Designing a minibinder for a rubrerythrin family protein

The target is a rubrerythrin family protein from Bacillota, possibly a single domain of it: MNPMDCKQAQNVWSRVMAAQTAAPCTNAEKAPEKTARTQQAPAVSITPEQVMQAMHEELCDAETYRCLAARMSGCARKTLLAISHDERCHAKKLGAIYFLLTGKKACPKKPENPCITCNAETLRRQYQRELSAREHYEALAPMSGARACTMRELALDECRHAQSIYELLQSCL

The starting design is a 70-residue minibinder: GKERARRLAERGVAFVEAQGFDAAETRRSAESFIAQAEDDDDLVERVRFVMQLLFREQFPERAAELERLR

Here is the predicted structure of the unmutated complex.
């Protein structure tokens, strides 16, 4: 049953992702014209502070996944350790961007140890954080110039992390 | 270490010069990054990311070649 659960979870995730992209906020059909689409930011460049904040958040998430993995075993542990590793790689890439913007080494704040009392609640919170991170990197991409491709790659990784967490919540919890 | 990181950076600079482009800013950026960086187990990987970003700006179709330089 476990292998079938994993494939079914992937199918559900595909429909959720399609619904998110294909389901416009139609119920918000009021006089909100296209002018409410401030998704097109003015020609404002990404700032080093935005990059540093993203670095900090990636490092905090990496630590949370590491601590979650320590509380689990088997496939869940392996998955969470892989996500934790990806988040640390994201922080390194953001550190490189910070350096290219400023000429200076990035020194992000050290993440605090997470307080994990319930694994499932923490996973549900991390799921929402991954979705928010995807949206954030997608919003940063048009502000990033030559680094837009990198921001979109980070967004795709966050989407994959959200999918992995969803599958854990469906099959392990 | 830093010596492996410098060799990776020099291969990237040599690649830019071989294409006929001015690599002065690439060299300066890589040398400055390595000088400021802590010499830890991740340094070569961090330098690879810096070089990858610089390369994507200059040669988007060829960035994968830089990722394979060591």
């Amino acid at each position: 049953m476990n292998p079938m659960d994993c494939k079914q979870a992937q199918n559900v995730w595909s429909r959720v992702m399609a619904a998110q992209t294909a389901a416009p906020c139609t119920n918000a059909e009021k006089a909100p014209e296209k002018t409410a689409r401030t998704q097109q930011a003015p020609a404002v460049s990404i700032t080093p502070e935005q990059v540093m904040q993203a670095m900090h958040e990636e490092l905090c998430d990496a630590e949370t996944y590491r601590c979650l993995a320590a509380r689990m075993s088997g496939c869940a542990r392996k998955t969470l350790l892989a996500i934790s590793h990806d988040e640390r790689c994201h922080a390194k890439k953001l550190g490189a961007i910070y350096f290219l913007l400023t000429g200076k080494k990035a020194c992000p704040k050290k993440p605090e140890n997470p307080c994990i009392t319930c694994n499932a609640e923490t996973l549900r919170r991390q799921y929402q954080r991954e979705l928010s991170a995807r949206e954030h990197y997608e919003a940063l991409a048009p502000m990033s110039g030559a680094r837009a491709c990198t921001m979109r790659e980070l967004a795709l990784d966050e989407c994959r992390h959200a999918q992995s967490i969803y599958e854990l919540l469906q099959s392990c919890l | 270490g830093k010596e492996r990181a410098r060799r990776l950076a020099e291969r990237g600079v040599a690649f830019v010069e071989a294409q006929g482009f001015d690599a002065a800013e690439t060299r300066r950026s890589a040398e400055s990054f390595i000088a400021q960086a802590e010499d830890d187990d991740d340094l070569v990987e961090r330098v690879r990311f810096v070089m990858q970003l610089l390369f994507r700006e200059q040669f988007p179709e060829r960035a994968a070649e830089l990722e394979r330089l060591r």

All structures and binding changes here are computed by a model, and none has been measured.

What happens when the binder takes E38->Y in a loop and E57->R in helix 3? Result: predicted affinity is much lower, and the model cannot place the mutant with confidence. E38 originally forms a salt bridge with the target's K105, and E57 forms one with R147 while resting against A146. Both negative charges disappear, and the new arginine would probably repel R147.

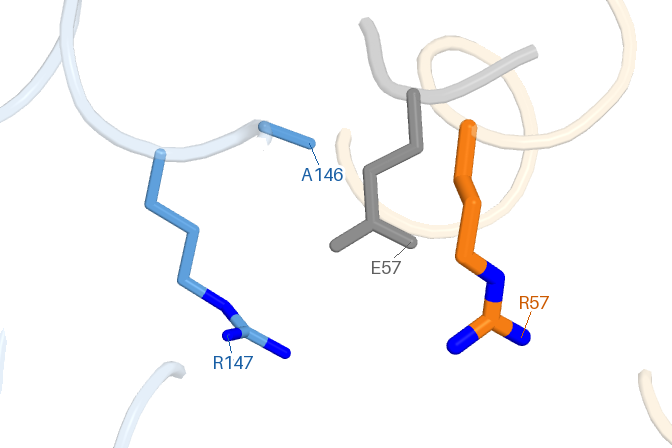
The binder's E57->R near target A146 and R147, with the old side chain in gray, the new one in orange and target residues in blue. These views use one predicted model apiece and draw its polar contacts as dashes; the text follows the consensus of the predictions, so the two can differ.

How does the starting design respond to D42->W in helix 3? Result: it is predicted to bind far more weakly, with no reliable pose. D42 lies against the target's K92 and pairs with its charge. Tryptophan is neutral and much larger, so lost attraction, crowding or both could be responsible.

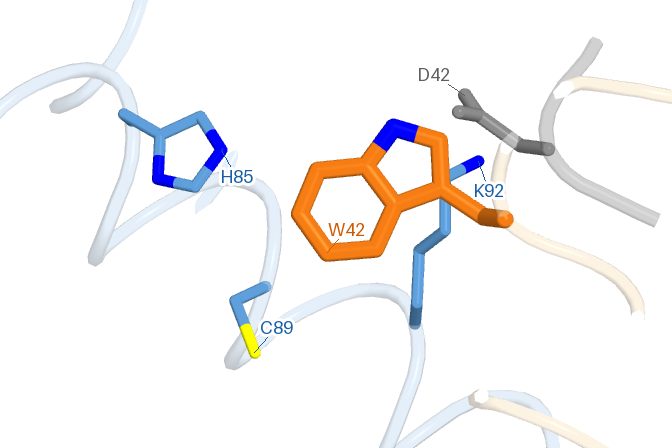
D42->W with target H85, C89 and K92.

What about F33->W in helix 2 together with E45->M in helix 3? Result: the pair is predicted to be very harmful, leaving the binder's position uncertain. F33 sits against the target's F99, where a larger ring may not fit. Methionine, meanwhile, cannot reproduce E45's salt bridge to K92.

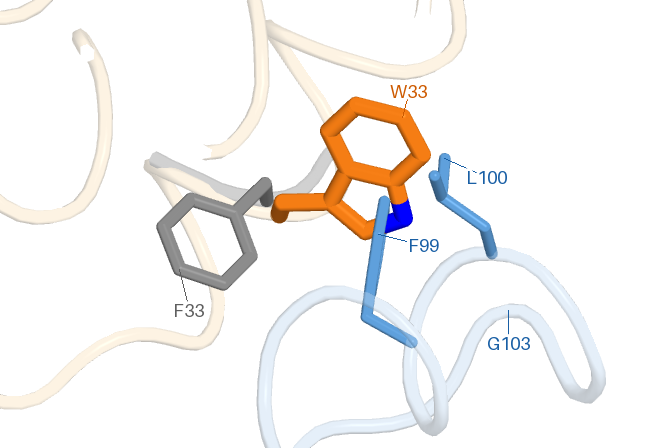
F33->W overlaid on the earlier pose, near target F99, L100 and G103.

Does R46->K in helix 3 make a difference? Result: predicted affinity is higher, and this mutant becomes the best design so far. Lysine leans on the target's K92 just as arginine did, and the binder's E45 now packs against K92 as well as forming its salt bridge. The charge is unchanged, so the slimmer side chain may simply let its neighbor settle closer.

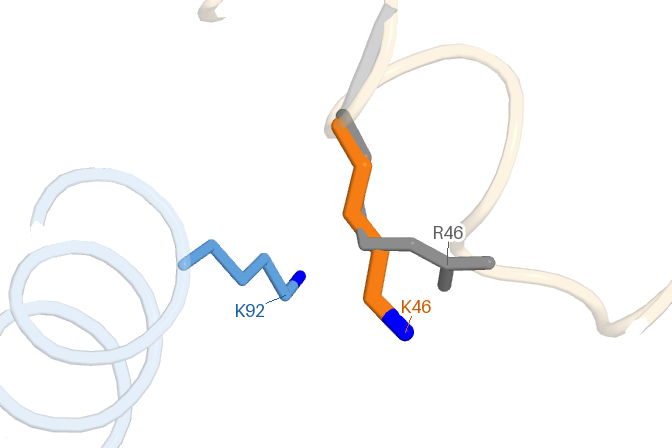
R46->K beside target K92.

With K46 in place, what do F49->I and E57->K do in helix 3? Result: predicted affinity drops sharply, and no convincing complex emerges. The F49 ring lies against the target's K92 and K93, whose long hydrocarbon stems make a good surface for an aromatic group. Isoleucine probably covers less of it, while K57 puts a positive charge where R147 had an acidic partner.

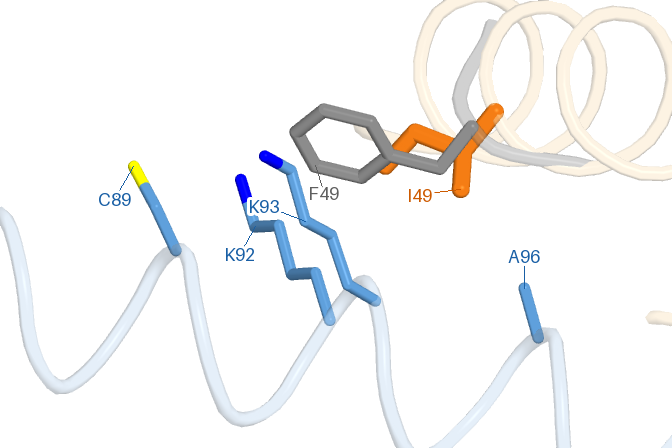
F49->I with target C89, K92, K93 and A96.

What is the effect of G12->L in helix 1? Result: the mutant is predicted to bind more weakly, so K46 remains the only substitution kept. Neither glycine nor leucine makes lasting contact with the target here, and the contacts offer no explanation.

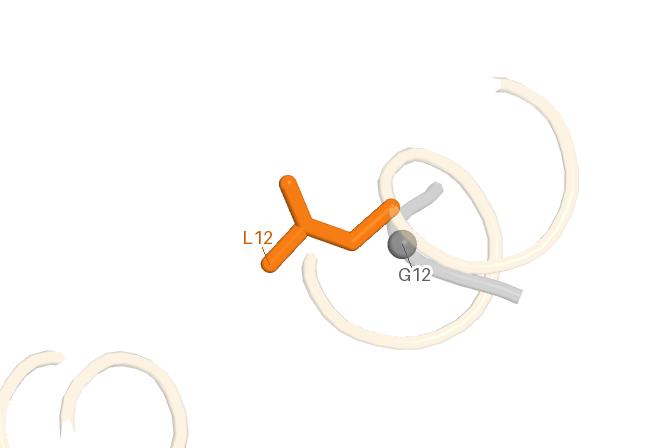
G12->L, with no target residue near enough to be drawn.

How does the design fare with A37->G in the loop and E45->D, L53->Y and E57->L in helix 3? Result: predicted affinity is far lower, and the pose is unresolved. L53 normally nestles among the target's A96, I97, L100 and T150, a largely nonpolar patch that tyrosine may overfill. L57 cannot pair with R147, D45 has less reach toward K92, and G37 drops a side chain that only grazed K105. Their individual effects cannot be separated.

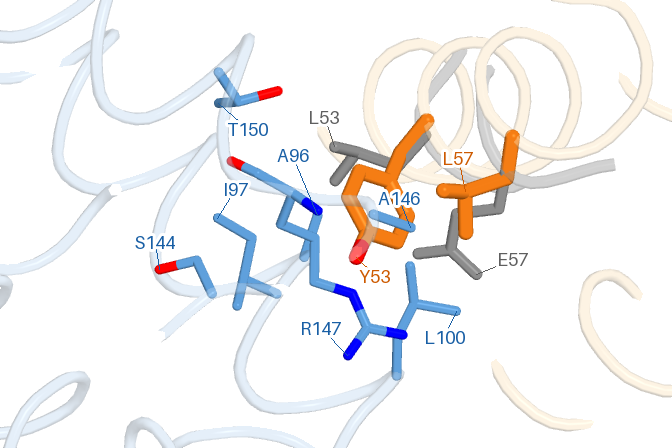
L53->Y and E57->L overlaid on the earlier pose, near target A96, I97, L100, A146, R147 and T150.

What if A37->R is combined with D42->E, F49->D and L53->G? Result: the set is predicted to be very harmful, and the model finds no dependable binding position. The binder loses the ring that covered the target's K92 and K93 and the leucine that met A96, I97 and L100. Glycine also tends to destabilize a helix. E42 retains its charge for K92, but R37 brings a positive one near K105.

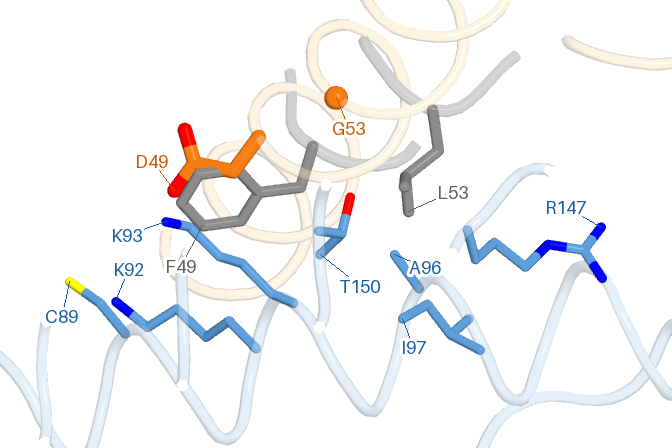
L53->G and F49->D overlaid on the earlier pose, near target K92, K93, A96, I97 and T150.

What comes of L54->Y and E57->P, both in helix 3? Result: the mutant is predicted to bind much more weakly and has no trustworthy pose. Tyrosine puts a broad ring where L54 met the target's L100. Proline gives up the salt bridge to R147 and, lacking a backbone NH, may also bend the helix.

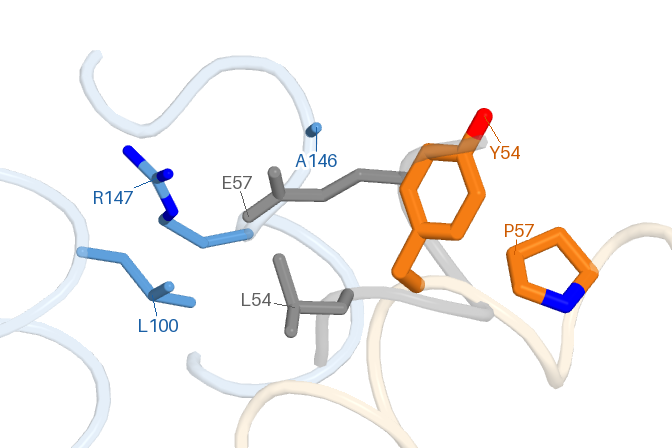
E57->P and L54->Y overlaid on the earlier pose, near target L100, A146 and R147.

How do S29->Y and F33->M in helix 2 work alongside R56->N and E57->Y in helix 3? Result: predicted affinity falls steeply, with the arrangement of the complex in doubt. The binder's R56 hydrogen-bonds to the target's T150 and forms a salt bridge with E153. Asparagine is short and neutral, and Y57 removes the neighboring charge pair with R147. Near the target's F99, the F33 ring is lost and the lightly touching S29 becomes bulky.

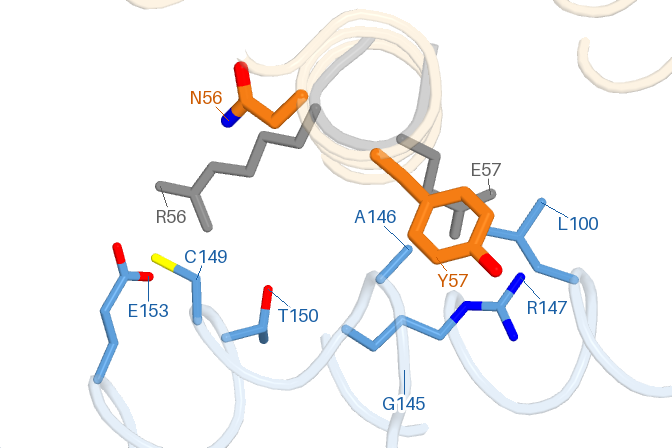
E57->Y and R56->N overlaid on the earlier pose, near target A146, R147, T150 and E153.

What do Q36->W in helix 2 and E45->Y in helix 3 bring? Result: a large loss of predicted affinity, without a credible pose. Q36 hydrogen-bonds to the backbone of the target's G103 and K105, an arrangement suited to an amide that can both donate and accept. Tryptophan is unlikely to copy it, and Y45 has no charge to offer K92.

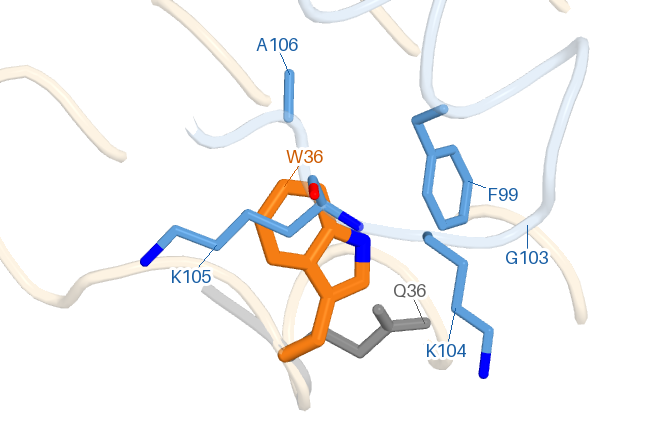
Q36->W overlaid on the earlier pose, near target F99, G103, K104 and K105.

How about F33->L with V50->Y in helix 3? Result: these substitutions are predicted to be very harmful, and the binder cannot be positioned reliably. V50 faces the target's small A96, which suggests that the helices approach too closely for tyrosine. Leucine at 33 stays hydrophobic but gives up the aromatic contact with F99.

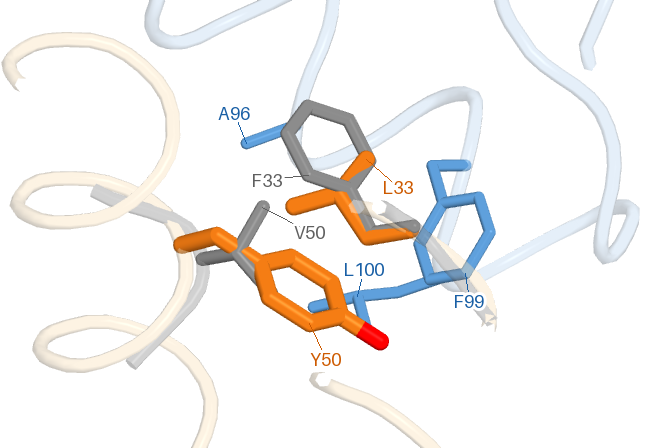
V50->Y and F33->L overlaid on the earlier pose, near target A96, F99 and L100.

What follows from S32->D and F33->H in helix 2, plus E45->D and L54->Q in helix 3? Result: binding is predicted to be far weaker, with no clear pose. H33 and Q54 bring polar groups to the target's greasy F99 and L100. D32 adds a charge where serine just brushed F99 and G103, and D45 shortens an acid serving K92. Making the hydrophobic contacts polar is a plausible cause.

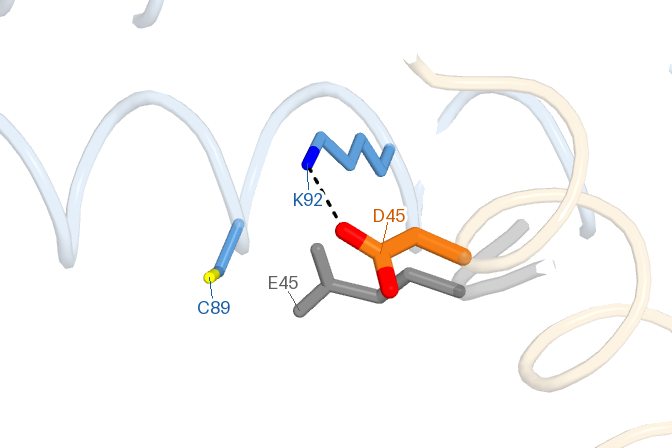
E45->D with target C89 and K92.

What does the combination of G12->L, F33->Y, K46->Q and L54->M do? Result: the mutant is predicted to bind more tightly, and all four substitutions enter the best design so far. Y33 keeps an aromatic ring on the target's F99 and also reaches K105. Q46 still lies against K92, without a positive charge beside that lysine, and flexible M54 maintains the contact with L100.

Elsewhere on the binder, A37 now packs against K105 and V50 against F99, while E38 loses its salt bridge to K105. L12 still has no stable contact and was predicted to be harmful alone, so it may be a passenger. No single substitution can claim the gain.

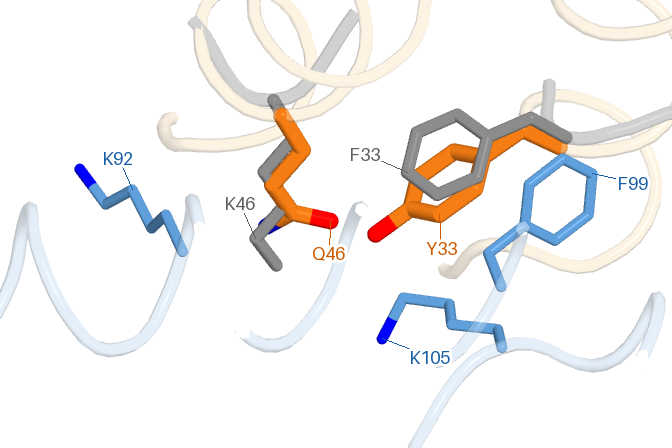
F33->Y and K46->Q with target K92, F99 and K105.

On this new background, what happens with Q36->E and V50->I? Result: predicted affinity is much lower, and the binder shifts on the target. E36 loses the hydrogen bonds to the backbone of G103 and K105 and only skims G103, perhaps because glutamate lacks glutamine's donor group. I50 still touches A96 and F99, though its extra carbon could contribute to the shift. The binder's A37 loses its packing on K105, and a new hydrogen bond from Q46 to the K92 backbone evidently does not compensate.

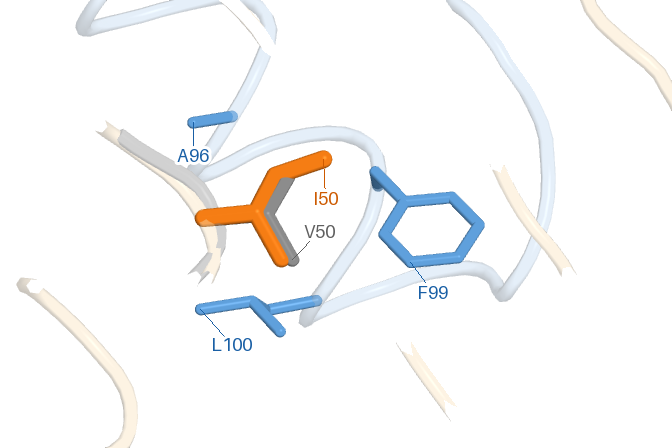
V50->I with target A96, F99 and L100, the old binder overlaid on the new pose.

What is the outcome of A37->S with E57->D? Result: the pair is predicted to be helpful, and both join the best design so far. S37 keeps the packing against the target's K105 and adds a hydrogen bond to it, as does the binder's Q46. D57 no longer rests on A146 but preserves the salt bridge to R147, and L53 trades its contact with T150 for one with R147. The gain could come from either site.

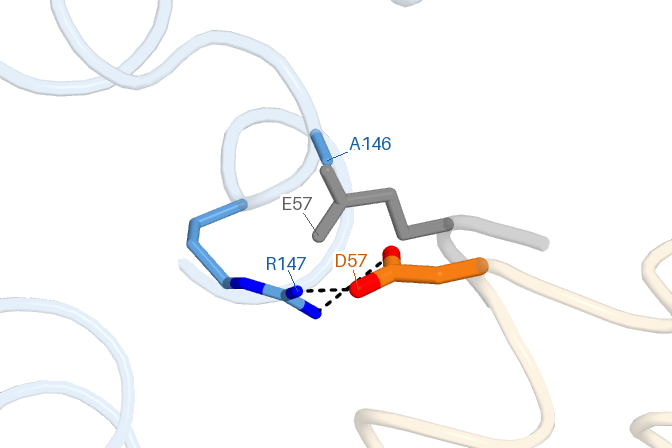
E57->D with target A146 and R147.

How does M54->F affect this design? Result: it is predicted to bind far more weakly, so methionine stays. Both side chains touch the target's L100, and the contacts alone do not explain the drop. A rigid ring may fit poorly in a space that accepts leucine or methionine.

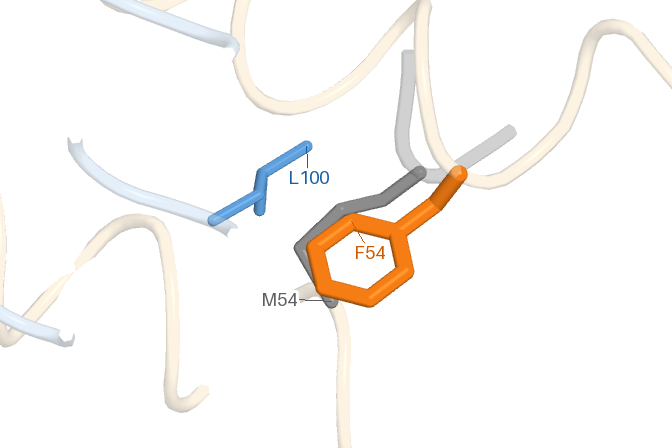
M54->F beside target L100.

What does L53->Q do on its own? Result: predicted affinity is lower, and leucine is retained. L53 contacts the target's A96, I97, L100 and R147, and its backbone hydrogen-bonds to R147. Glutamine keeps I97 and L100 and gains a hydrogen bond to T150, but loses A96 and both links to R147, against which D57 now packs. The new polar bond seems not to repay the lost hydrophobic fit.

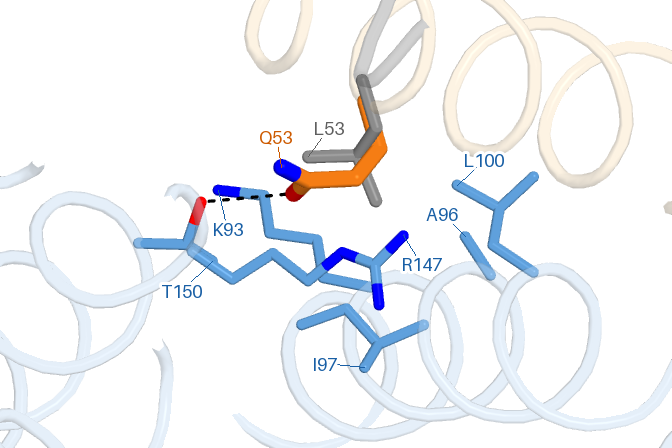
L53->Q with target A96, I97, L100, R147 and T150.

The best design overall carries G12->L, F33->Y, A37->S, R46->Q, L54->M and E57->D. Its interface is modelled with confidence, and its predicted affinity is much higher than that of the starting design.

Its sequence is: GKERARRLAERLVAFVEAQGFDAAETRRSAESYIAQSEDDDDLVEQVRFVMQLMFRDQFPERAAELERLR

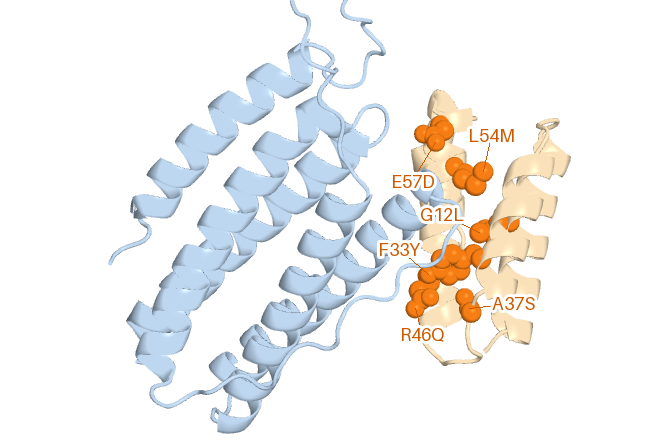
The final complex, with the target in pale blue, the binder in pale orange and side chains that differ from the start as orange spheres.

For this target, the predictions favor a closely fitted hydrophobic center on the binder's helix 3: an aromatic F49 over the target's K92 and K93, a small V50 against A96 and F99, L53 among A96, I97 and L100, and methionine or leucine at 54 against L100. From helix 2, tyrosine or phenylalanine at 33 covers F99.

Around that center, they favor matched polar partners. The binder's acidic D42 and E45 pair with the target's K92, with glutamine or lysine beside them at 46. Q36 binds the backbone of the G103 to K105 loop, and a small S37 hydrogen-bonds to K105. At the other end, R56 meets T150 and E153, and an acid at 57 meets R147.

The clearest things to avoid, each predicted to be harmful alone, are tryptophan at 42, phenylalanine at 54 and glutamine at 53. Removing the acid at 57, replacing the amide at 36 and enlarging position 50 also look unfavorable, though that evidence comes only from mutants with several substitutions.